# Antibody edits against a Bradyrhizobium DUF6894 protein

The target is a DUF6894 domain-containing protein from Bradyrhizobium.

Target sequence: MARYYFDTHNGKLVRDDVGIECDSFQSVRAQAAAGLADFARDIVPSAKWREMAIRVRDDQGKPVMQAILRFEIRQP

Starting antibody Fv: VH: EVQLVESGGGLVQPKGSLKLSCAASGFNTRYVQLNWVRQAPGKGLEWVARIITKMRNYATYYADSVKDRFTISRDDSQSMLYLQMNNLKTEDTAMYYCVRDPMYLDENGDDDDPPYWGQGTLVTVSA VL: DIQMTQSTSSLSASLGDRVTISCRASQDIKKFLNWYQQKPDGTVKVLIYYASKLASGVPSRFSGSGSGTDYSLTISNLEQEDIATYFCQQLYRGRRTFGGGTKLEIK

In silico complex, binder last:
Amino acid sequence: MARYYFDTHNGKLVRDDVGIECDSFQSVRAQAAAGLADFARDIVPSAKWREMAIRVRDDQGKPVMQAILRFEIRQP
Amino acid sequence: EVQLVESGGGLVQPKGSLKLSCAASGFNTRYVQLNWVRQAPGKGLEWVARIITKMRNYATYYADSVKDRFTISRDDSQSMLYLQMNNLKTEDTAMYYCVRDPMYLDENGDDDDPPYWGQGTLVTVSA
Amino acid sequence: DIQMTQSTSSLSASLGDRVTISCRASQDIKKFLNWYQQKPDGTVKVLIYYASKLASGVPSRFSGSGSGTDYSLTISNLEQEDIATYFCQQLYRGRRTFGGGTKLEIK
Repeated sequence: MARYYFDTHNGKLVRDDVGIECDSFQSVRAQAAAGLADFARDIVPSAKWREMAIRVRDDQGKPVMQAILRFEIRQP
Repeated sequence: EVQLVESGGGLVQPKGSLKLSCAASGFNTRYVQLNWVRQAPGKGLEWVARIITKMRNYATYYADSVKDRFTISRDDSQSMLYLQMNNLKTEDTAMYYCVRDPMYLDENGDDDDPPYWGQGTLVTVSA
Repeated sequence: DIQMTQSTSSLSASLGDRVTISCRASQDIKKFLNWYQQKPDGTVKVLIYYASKLASGVPSRFSGSGSGTDYSLTISNLEQEDIATYFCQQLYRGRRTFGGGTKLEIK
């Protein structure tokens, strides 16, 4: 069990200072993916392109992974 | 523009209850942590409560002086923050501020959106 | 819980002086510390964020420094408008704890 911190980025970074205890990297990956999905529910299609991310840090502050969603509207 | 507007303050007797509201505009409340801060007359600033985003199941934190009496909550669909205050004491007399956590440019902690403060709402607890 | 201590509750200085206000955290807060100015009329303004970064519109005579558990706010060339109470606040974890404040007065 180690604690991981899931910062959110949607143009600006909102720092997670609470964290979640995870018992595996698979669990960390699942948490990041779930958080990104919740984030994505509020995508506003006002621009033709958007990027959102969950950036994961360990308890030392070291980056360990990120989950990225890129949204693009293209006209044929 | 970012705005935070508090309301619901007033005069209340000891052991009474009061619910404060904070209407937010100019940013999406879903993505940021929100706080209540108070200042009693002639005293320093005291952080009261904090509520995290949906990603953390709206986890809450309270100052020891208000724990089990106050409840912070939020409604992101209406861009609202609330503070339910129960069993009020004269020591709870203060100006109450709605405060948004900072947002950063990067992981180094450089702000480009510092904490935003509302104008406050006054709560007076007296017999 | 992270406790924030401002050991000096009030400070007197003369116009033009350099003053330093100290703030100590009960644990390493990794520079996640802000300084606030509260004027006598009660208005609160962010002066310094992330320990040393000057907020927009704040005069350059204000500066912040520190790391780990020890932080300071320095005011150079003290002016009459600097009469205020100064608070530090940690933003590192969980709570958003303030120091007790340091009231600055002009002699």

All structures and outcomes here are computed predictions, without experimental confirmation.

## Loops facing target K12 to I20 and F39

Round 1 changes heavy-chain D to P at position 111 (each chain is numbered sequentially), a CDR-H3 residue with no stable target contact. Predicted affinity is far lower, and the starting design remains the template for further edits. The variant cannot be placed reliably on the target, so contacts offer no explanation, though proline may distort the loop.

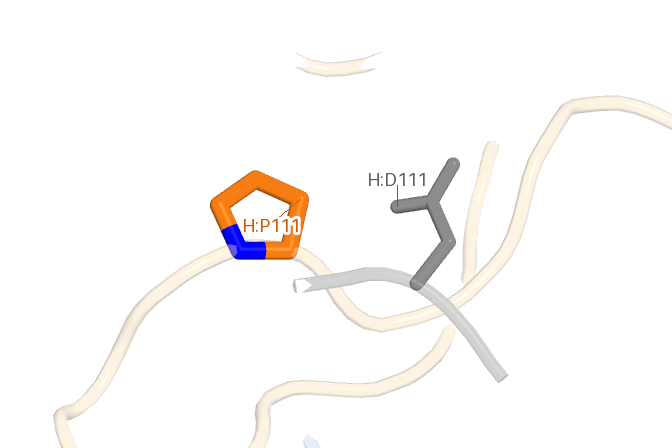
Heavy-chain D (gray) to P (orange) at position 111 is overlaid on the earlier pose, with no target residue (otherwise blue) near enough to draw. Dashes in these pictures mark polar contacts in a single prediction; the text counts only contacts that most of the models share.

Round 2 changes heavy-chain Y to F at position 31, heavy-chain R to H at position 56 and light-chain F to Y at position 32. Y31 lies against target F39 and hydrogen-bonds to its backbone, R56 touches target F6 and I20 and pairs with D16, and F32 rests on target R15. Predicted affinity is higher, and this becomes the template. F31 and Y32 keep their packing partners, while H56 hydrogen-bonds to target D16 and fits against V18, G19 and I20. The compact ring may suit this stretch, but no edit can be credited alone.

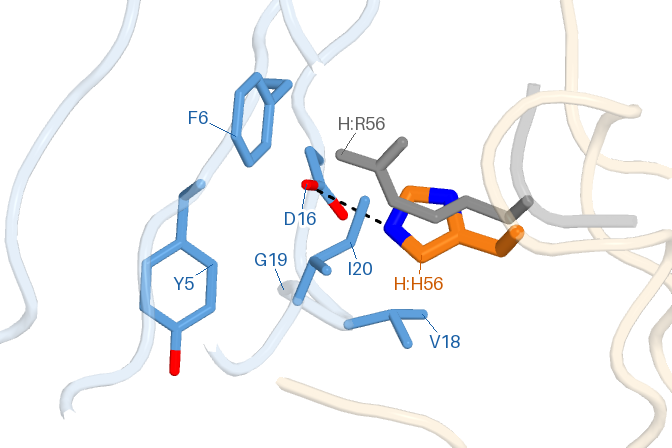
Heavy-chain R to H at position 56, with target F6, D16, V18, G19 and I20.

Round 3 changes heavy-chain M to S at position 103, where CDR-H3 rests on target K12 and V14. The edit is predicted to be deleterious and is dropped. Serine only grazes target K12 to V14, probably being too short and polar to cover their nonpolar surfaces.

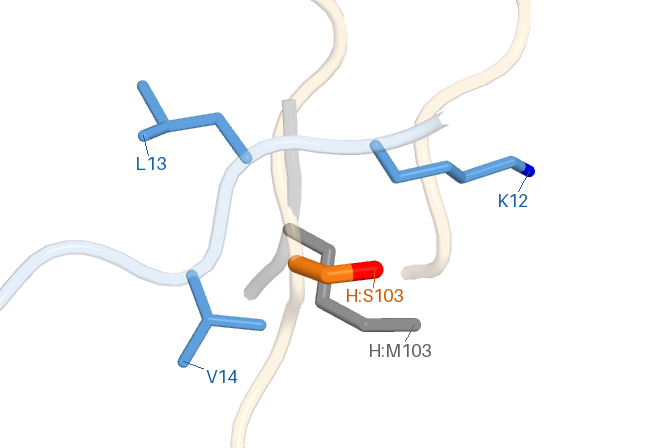
Heavy-chain M to S at position 103, with target K12, L13 and V14.

Round 4 changes heavy-chain R to N at position 50 and Y to V at position 104. R50 forms a salt bridge with target D17, and Y104 meets target L13 through packing and a backbone hydrogen bond. Predicted affinity is lower than the template's. N50 loses contact, V104 keeps only the backbone bond, and light-chain L91 and Y92 lose their backbone bonds to target R15. Either shortened side chain could be responsible.

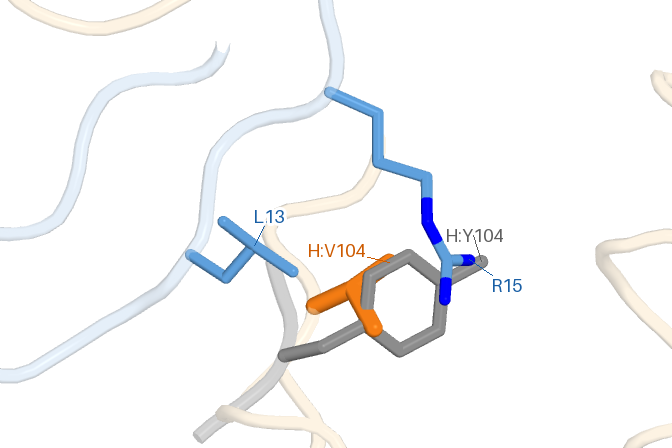
Heavy-chain Y to V at position 104, with target L13 and R15.

Round 5 changes heavy-chain M to Y at position 55 and M to I at position 103. M55 in CDR-H2 sits among target F6, G35 and I54, while M103 covers target K12 and V14. The pair is predicted to be strongly deleterious and is discarded. Y55 merely brushes target G35, and I103 retains only K12. Neither the ring nor the branched side chain seems to reproduce methionine's flexible fit.

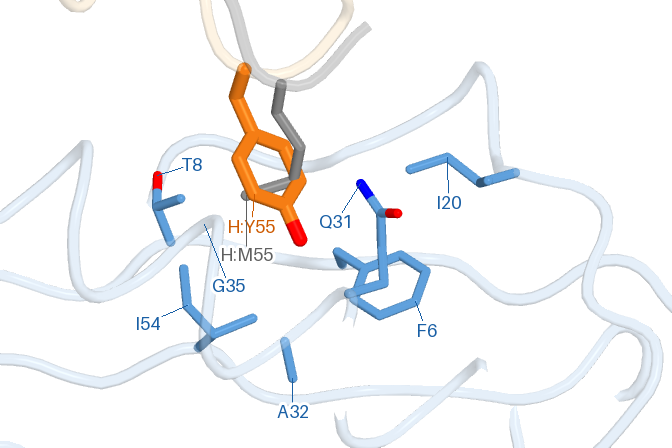
Heavy-chain M to Y at position 55, with target F6, G35 and I54.

Round 6 changes heavy-chain M to L at position 55, in that same patch, and L to S at position 105, which grazes target L13. Together they are predicted to be beneficial, and both enter the template. L55 contacts target F6, S105 has no stable partner, and heavy-chain D106 gains a salt bridge with target R55. The gain may reflect leucine's fit or a CDR-H3 adjustment that permits this bridge.

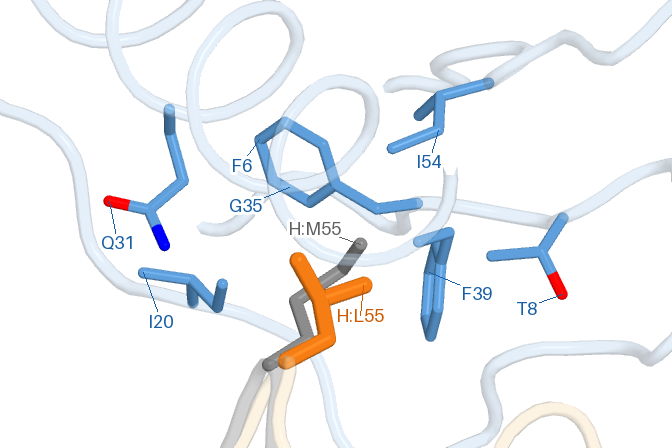
Heavy-chain M to L at position 55, with target F6, G35, F39 and I54.

## Around target R15, D17 and V18

Round 7 changes light-chain Y to E at position 32, where CDR-L1 rests on target R15. The edit is predicted to be neutral and is not kept. E32 forms a salt bridge with that arginine, but the backbone bonds from light-chain L91 and Y92 disappear, suggesting an even trade.

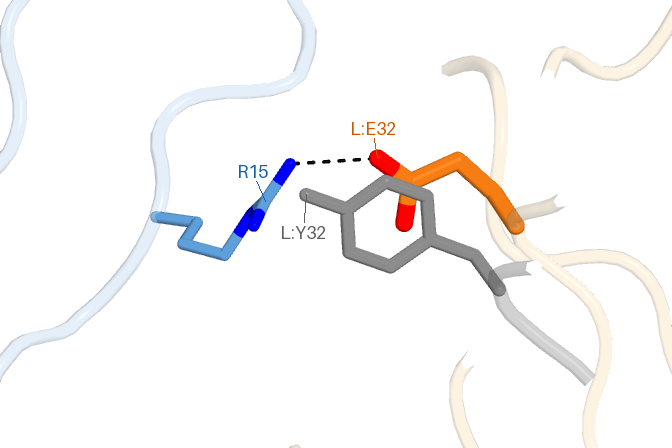
Light-chain Y to E at position 32, with target R15.

Round 8 changes heavy-chain I to W at position 52 and T to W at position 53. I52 contacts target V18, and T53 skims target F39. Predicted affinity is far lower, so the template stands. The tryptophans add contacts with target T8, D16 and D17, but heavy-chain L55 leaves target F6 and heavy-chain Q33 loses its bond to the target R15 backbone. Their combined bulk probably displaces useful neighbors.

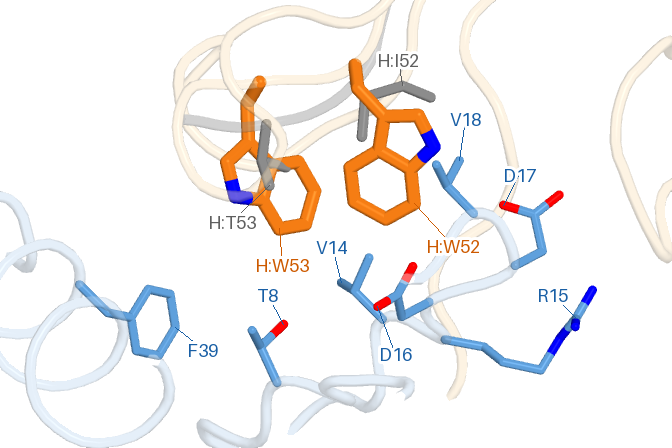
Heavy-chain I to W at position 52 and T to W at position 53, with target T8, V14 to V18 and F39.

Round 9 changes heavy-chain F to L at position 31 and light-chain R to S at position 96. F31 touches target N10, F39 and M52, and R96 pairs with target D17. The combination is predicted to be deleterious and is dropped. The pose shifts, L31 keeps only target F39, and target D17 loses its bridges to both light-chain position 96 and heavy-chain R50. Reduced packing and lost charge pairing may both contribute.

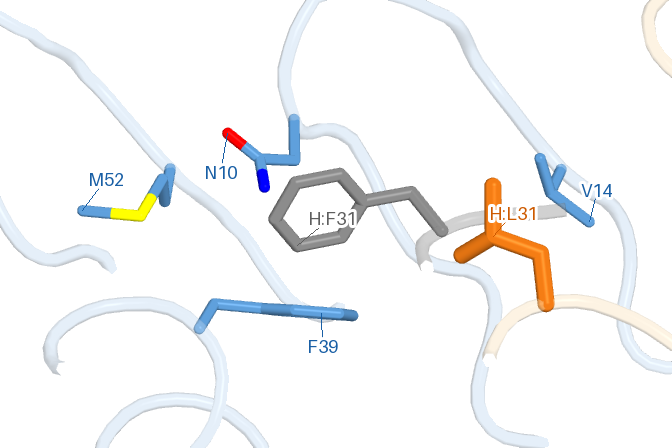
Heavy-chain F to L at position 31, with target N10, V14, F39 and M52.

Round 10 changes heavy-chain D to N at position 111, whose backbone now bonds to target K12, and light-chain Y to G at position 32, against target R15. Predicted affinity is about unchanged, and the template stays. N111 preserves the backbone bond. Target R15 loses light-chain residues 32, 91 and 92 as partners but gains packing and a hydrogen bond from light-chain Y50, which may compensate.

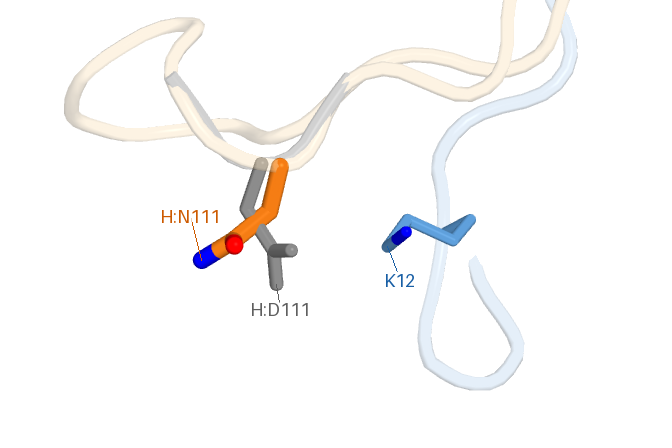
Heavy-chain D to N at position 111, with target K12.

Round 11 changes light-chain Y to D at position 32, against target R15, and G to N at position 94, whose backbone bonds to target D17. Predicted affinity is far lower than the template's. D32 bridges to target R15 as the bonds from light-chain L91 and Y92 vanish, and N94 scarcely reaches target D17 and V18. Glutamate makes a similar trade harmlessly, which points toward N94, although aspartate's shorter reach could matter.

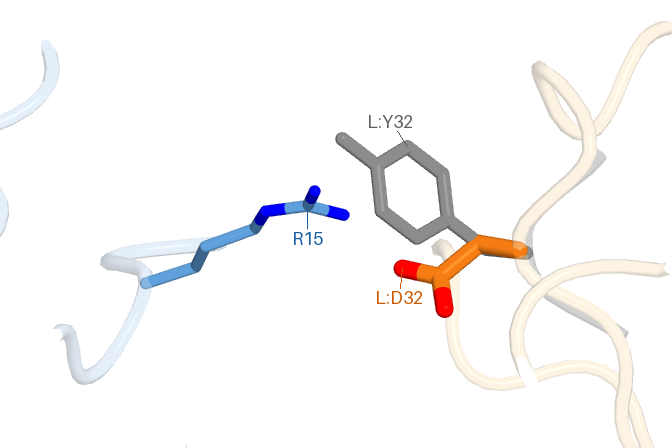
Light-chain Y to D at position 32, with target R15.

Round 12 changes heavy-chain H to R at position 56, heavy-chain D to Y at position 111 and light-chain Y to D at position 32. On the target, H56 engages D16, V18 and G19, D111 bonds to K12, and Y32 meets R15. The set is predicted to be strongly deleterious and is discarded. R56 regains its original contacts, Y111 and D32 hold none, and heavy-chain I52 leaves target V18. These losses plausibly add up, but their shares are unresolved.

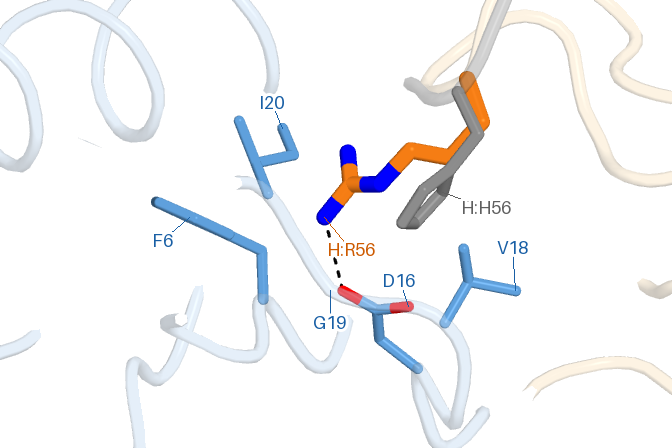
Heavy-chain H to R at position 56, with target F6, D16, V18, G19 and I20.

Round 13 changes light-chain G to P at position 94, where the CDR-L3 backbone bonds to target D17. Predicted affinity is higher, and proline joins the template. Its ring lies against target D17 and V18, and heavy-chain L55 gains target F39. Added packing and perhaps a stiffer loop appear to outweigh the lost bond and the approach of heavy-chain D101 to the similarly charged target D17.

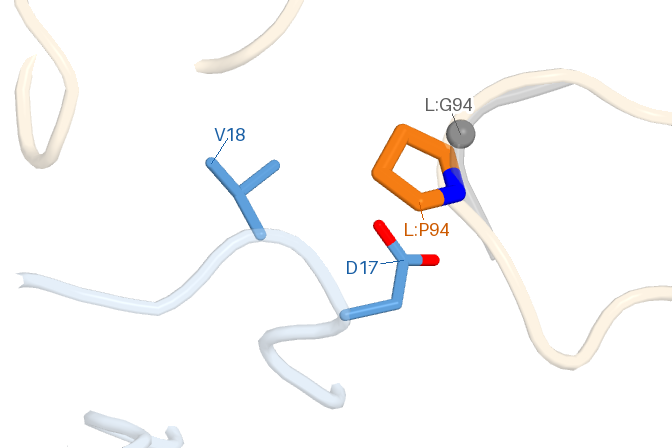
Light-chain G to P at position 94, with target D17 and V18.

## The target D42 edge and CDR-H3

Round 14 changes heavy-chain R to I at position 30, which forms a salt bridge with target D42, and D to E at position 110, which lacks a stable partner. The pair is predicted to be neutral and is not adopted. E110 stays unengaged, while I30 rests on target F39 and D42, possibly offsetting the lost bridge.

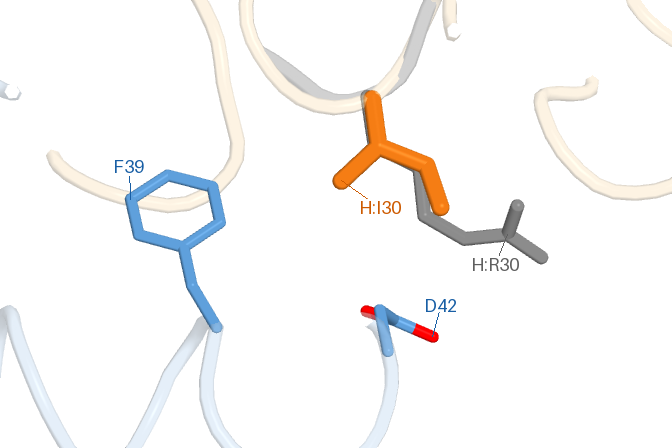
Heavy-chain R to I at position 30, with target F39 and D42.

Round 15 changes the unengaged heavy-chain D to G at position 110. Predicted affinity is essentially the same, leaving the template in place. Glycine also makes no lasting contact, suggesting that this side chain matters little.

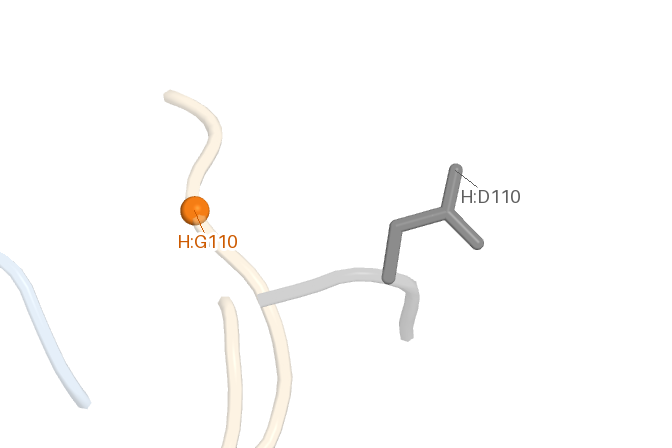
Heavy-chain D to G at position 110, with the old binder overlaid on the new pose and no target residue near enough to draw.

Round 16 changes heavy-chain M to S at position 103, over target K12 and V14, and light-chain R to K at position 93, which brushes target D17. Predicted affinity is lower, and neither is kept. Both new residues make only glancing contact. Serine is the likelier cause, given its effect alone in round 3.

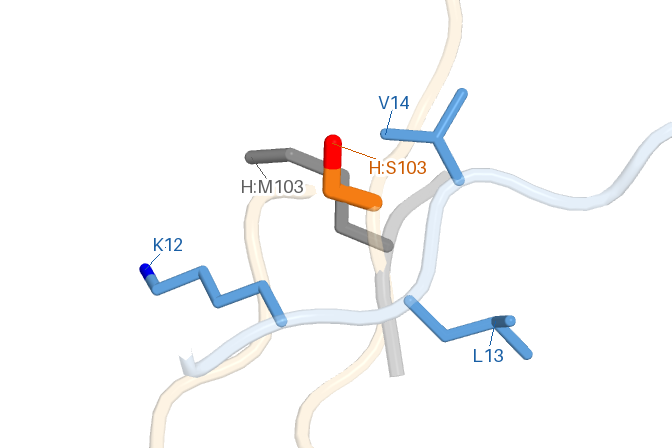
Heavy-chain M to S at position 103, with target K12, L13 and V14.

Round 17 changes only heavy-chain R to I at position 30, the partner of target D42. The edit is predicted to be neutral and is left out. Isoleucine again contacts target F39 and D42, supporting the idea that packing can replace this salt bridge.

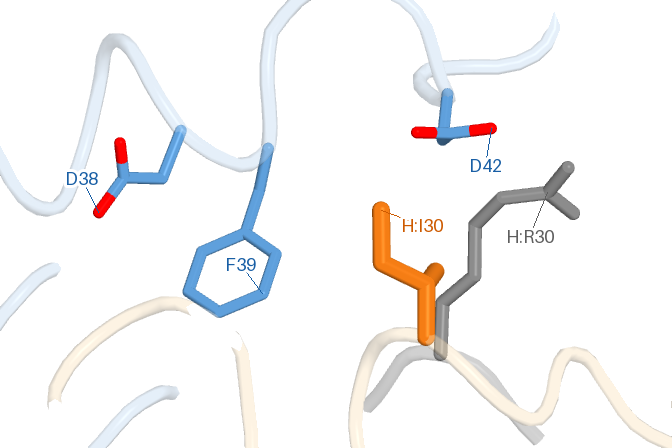
Heavy-chain R to I at position 30, with target D38, F39 and D42.

## The whole interface

The best design is the round 13 template, with far higher predicted affinity than the start and a confidently modelled interface. It carries heavy-chain F31, L55, H56 and S105, and light-chain Y32 and P94.

Final sequence: VH: EVQLVESGGGLVQPKGSLKLSCAASGFNTRFVQLNWVRQAPGKGLEWVARIITKLHNYATYYADSVKDRFTISRDDSQSMLYLQMNNLKTEDTAMYYCVRDPMYSDENGDDDDPPYWGQGTLVTVSA VL: DIQMTQSTSSLSASLGDRVTISCRASQDIKKYLNWYQQKPDGTVKVLIYYASKLASGVPSRFSGSGSGTDYSLTISNLEQEDIATYFCQQLYRPRRTFGGGTKLEIK

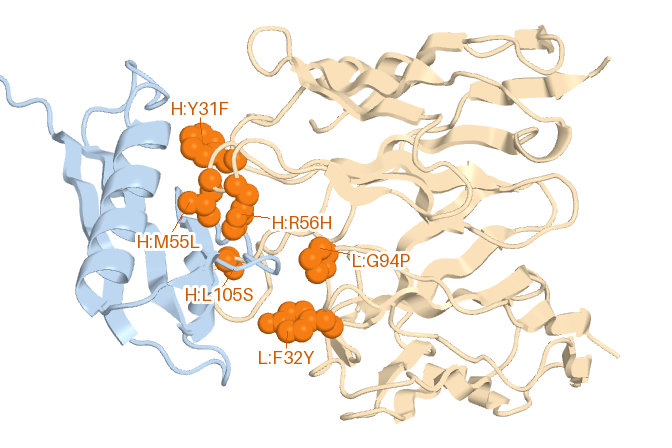
The final complex shows the target in pale blue, the binder in pale orange and the changed side chains as orange spheres.

The predictions favor a binder that grips target K12 to I20 and covers the nonpolar F6 and F39. In the heavy chain, that means an aromatic residue at 31, moderately sized aliphatic residues at 52 and 55, histidine at 56 and a long nonpolar side chain at 103. In the light chain, proline at 94 suits target D17 and V18. Of these preferences, only M103 and P94 rest on single edits.

The favored models also pair heavy-chain R50 and light-chain R96 with target D17, and heavy-chain D106 and D113 with target R55 and K12, respectively. Heavy-chain positions 30 and 110 tolerate change, as does light-chain 32, although aspartate there appears only in combinations with far lower predicted affinity. The predictions argue against heavy-chain proline at 111 and serine at 103 and, from combined edits, against bulky rings at heavy-chain 52, 53 and 55 or removing the arginines that meet target D17.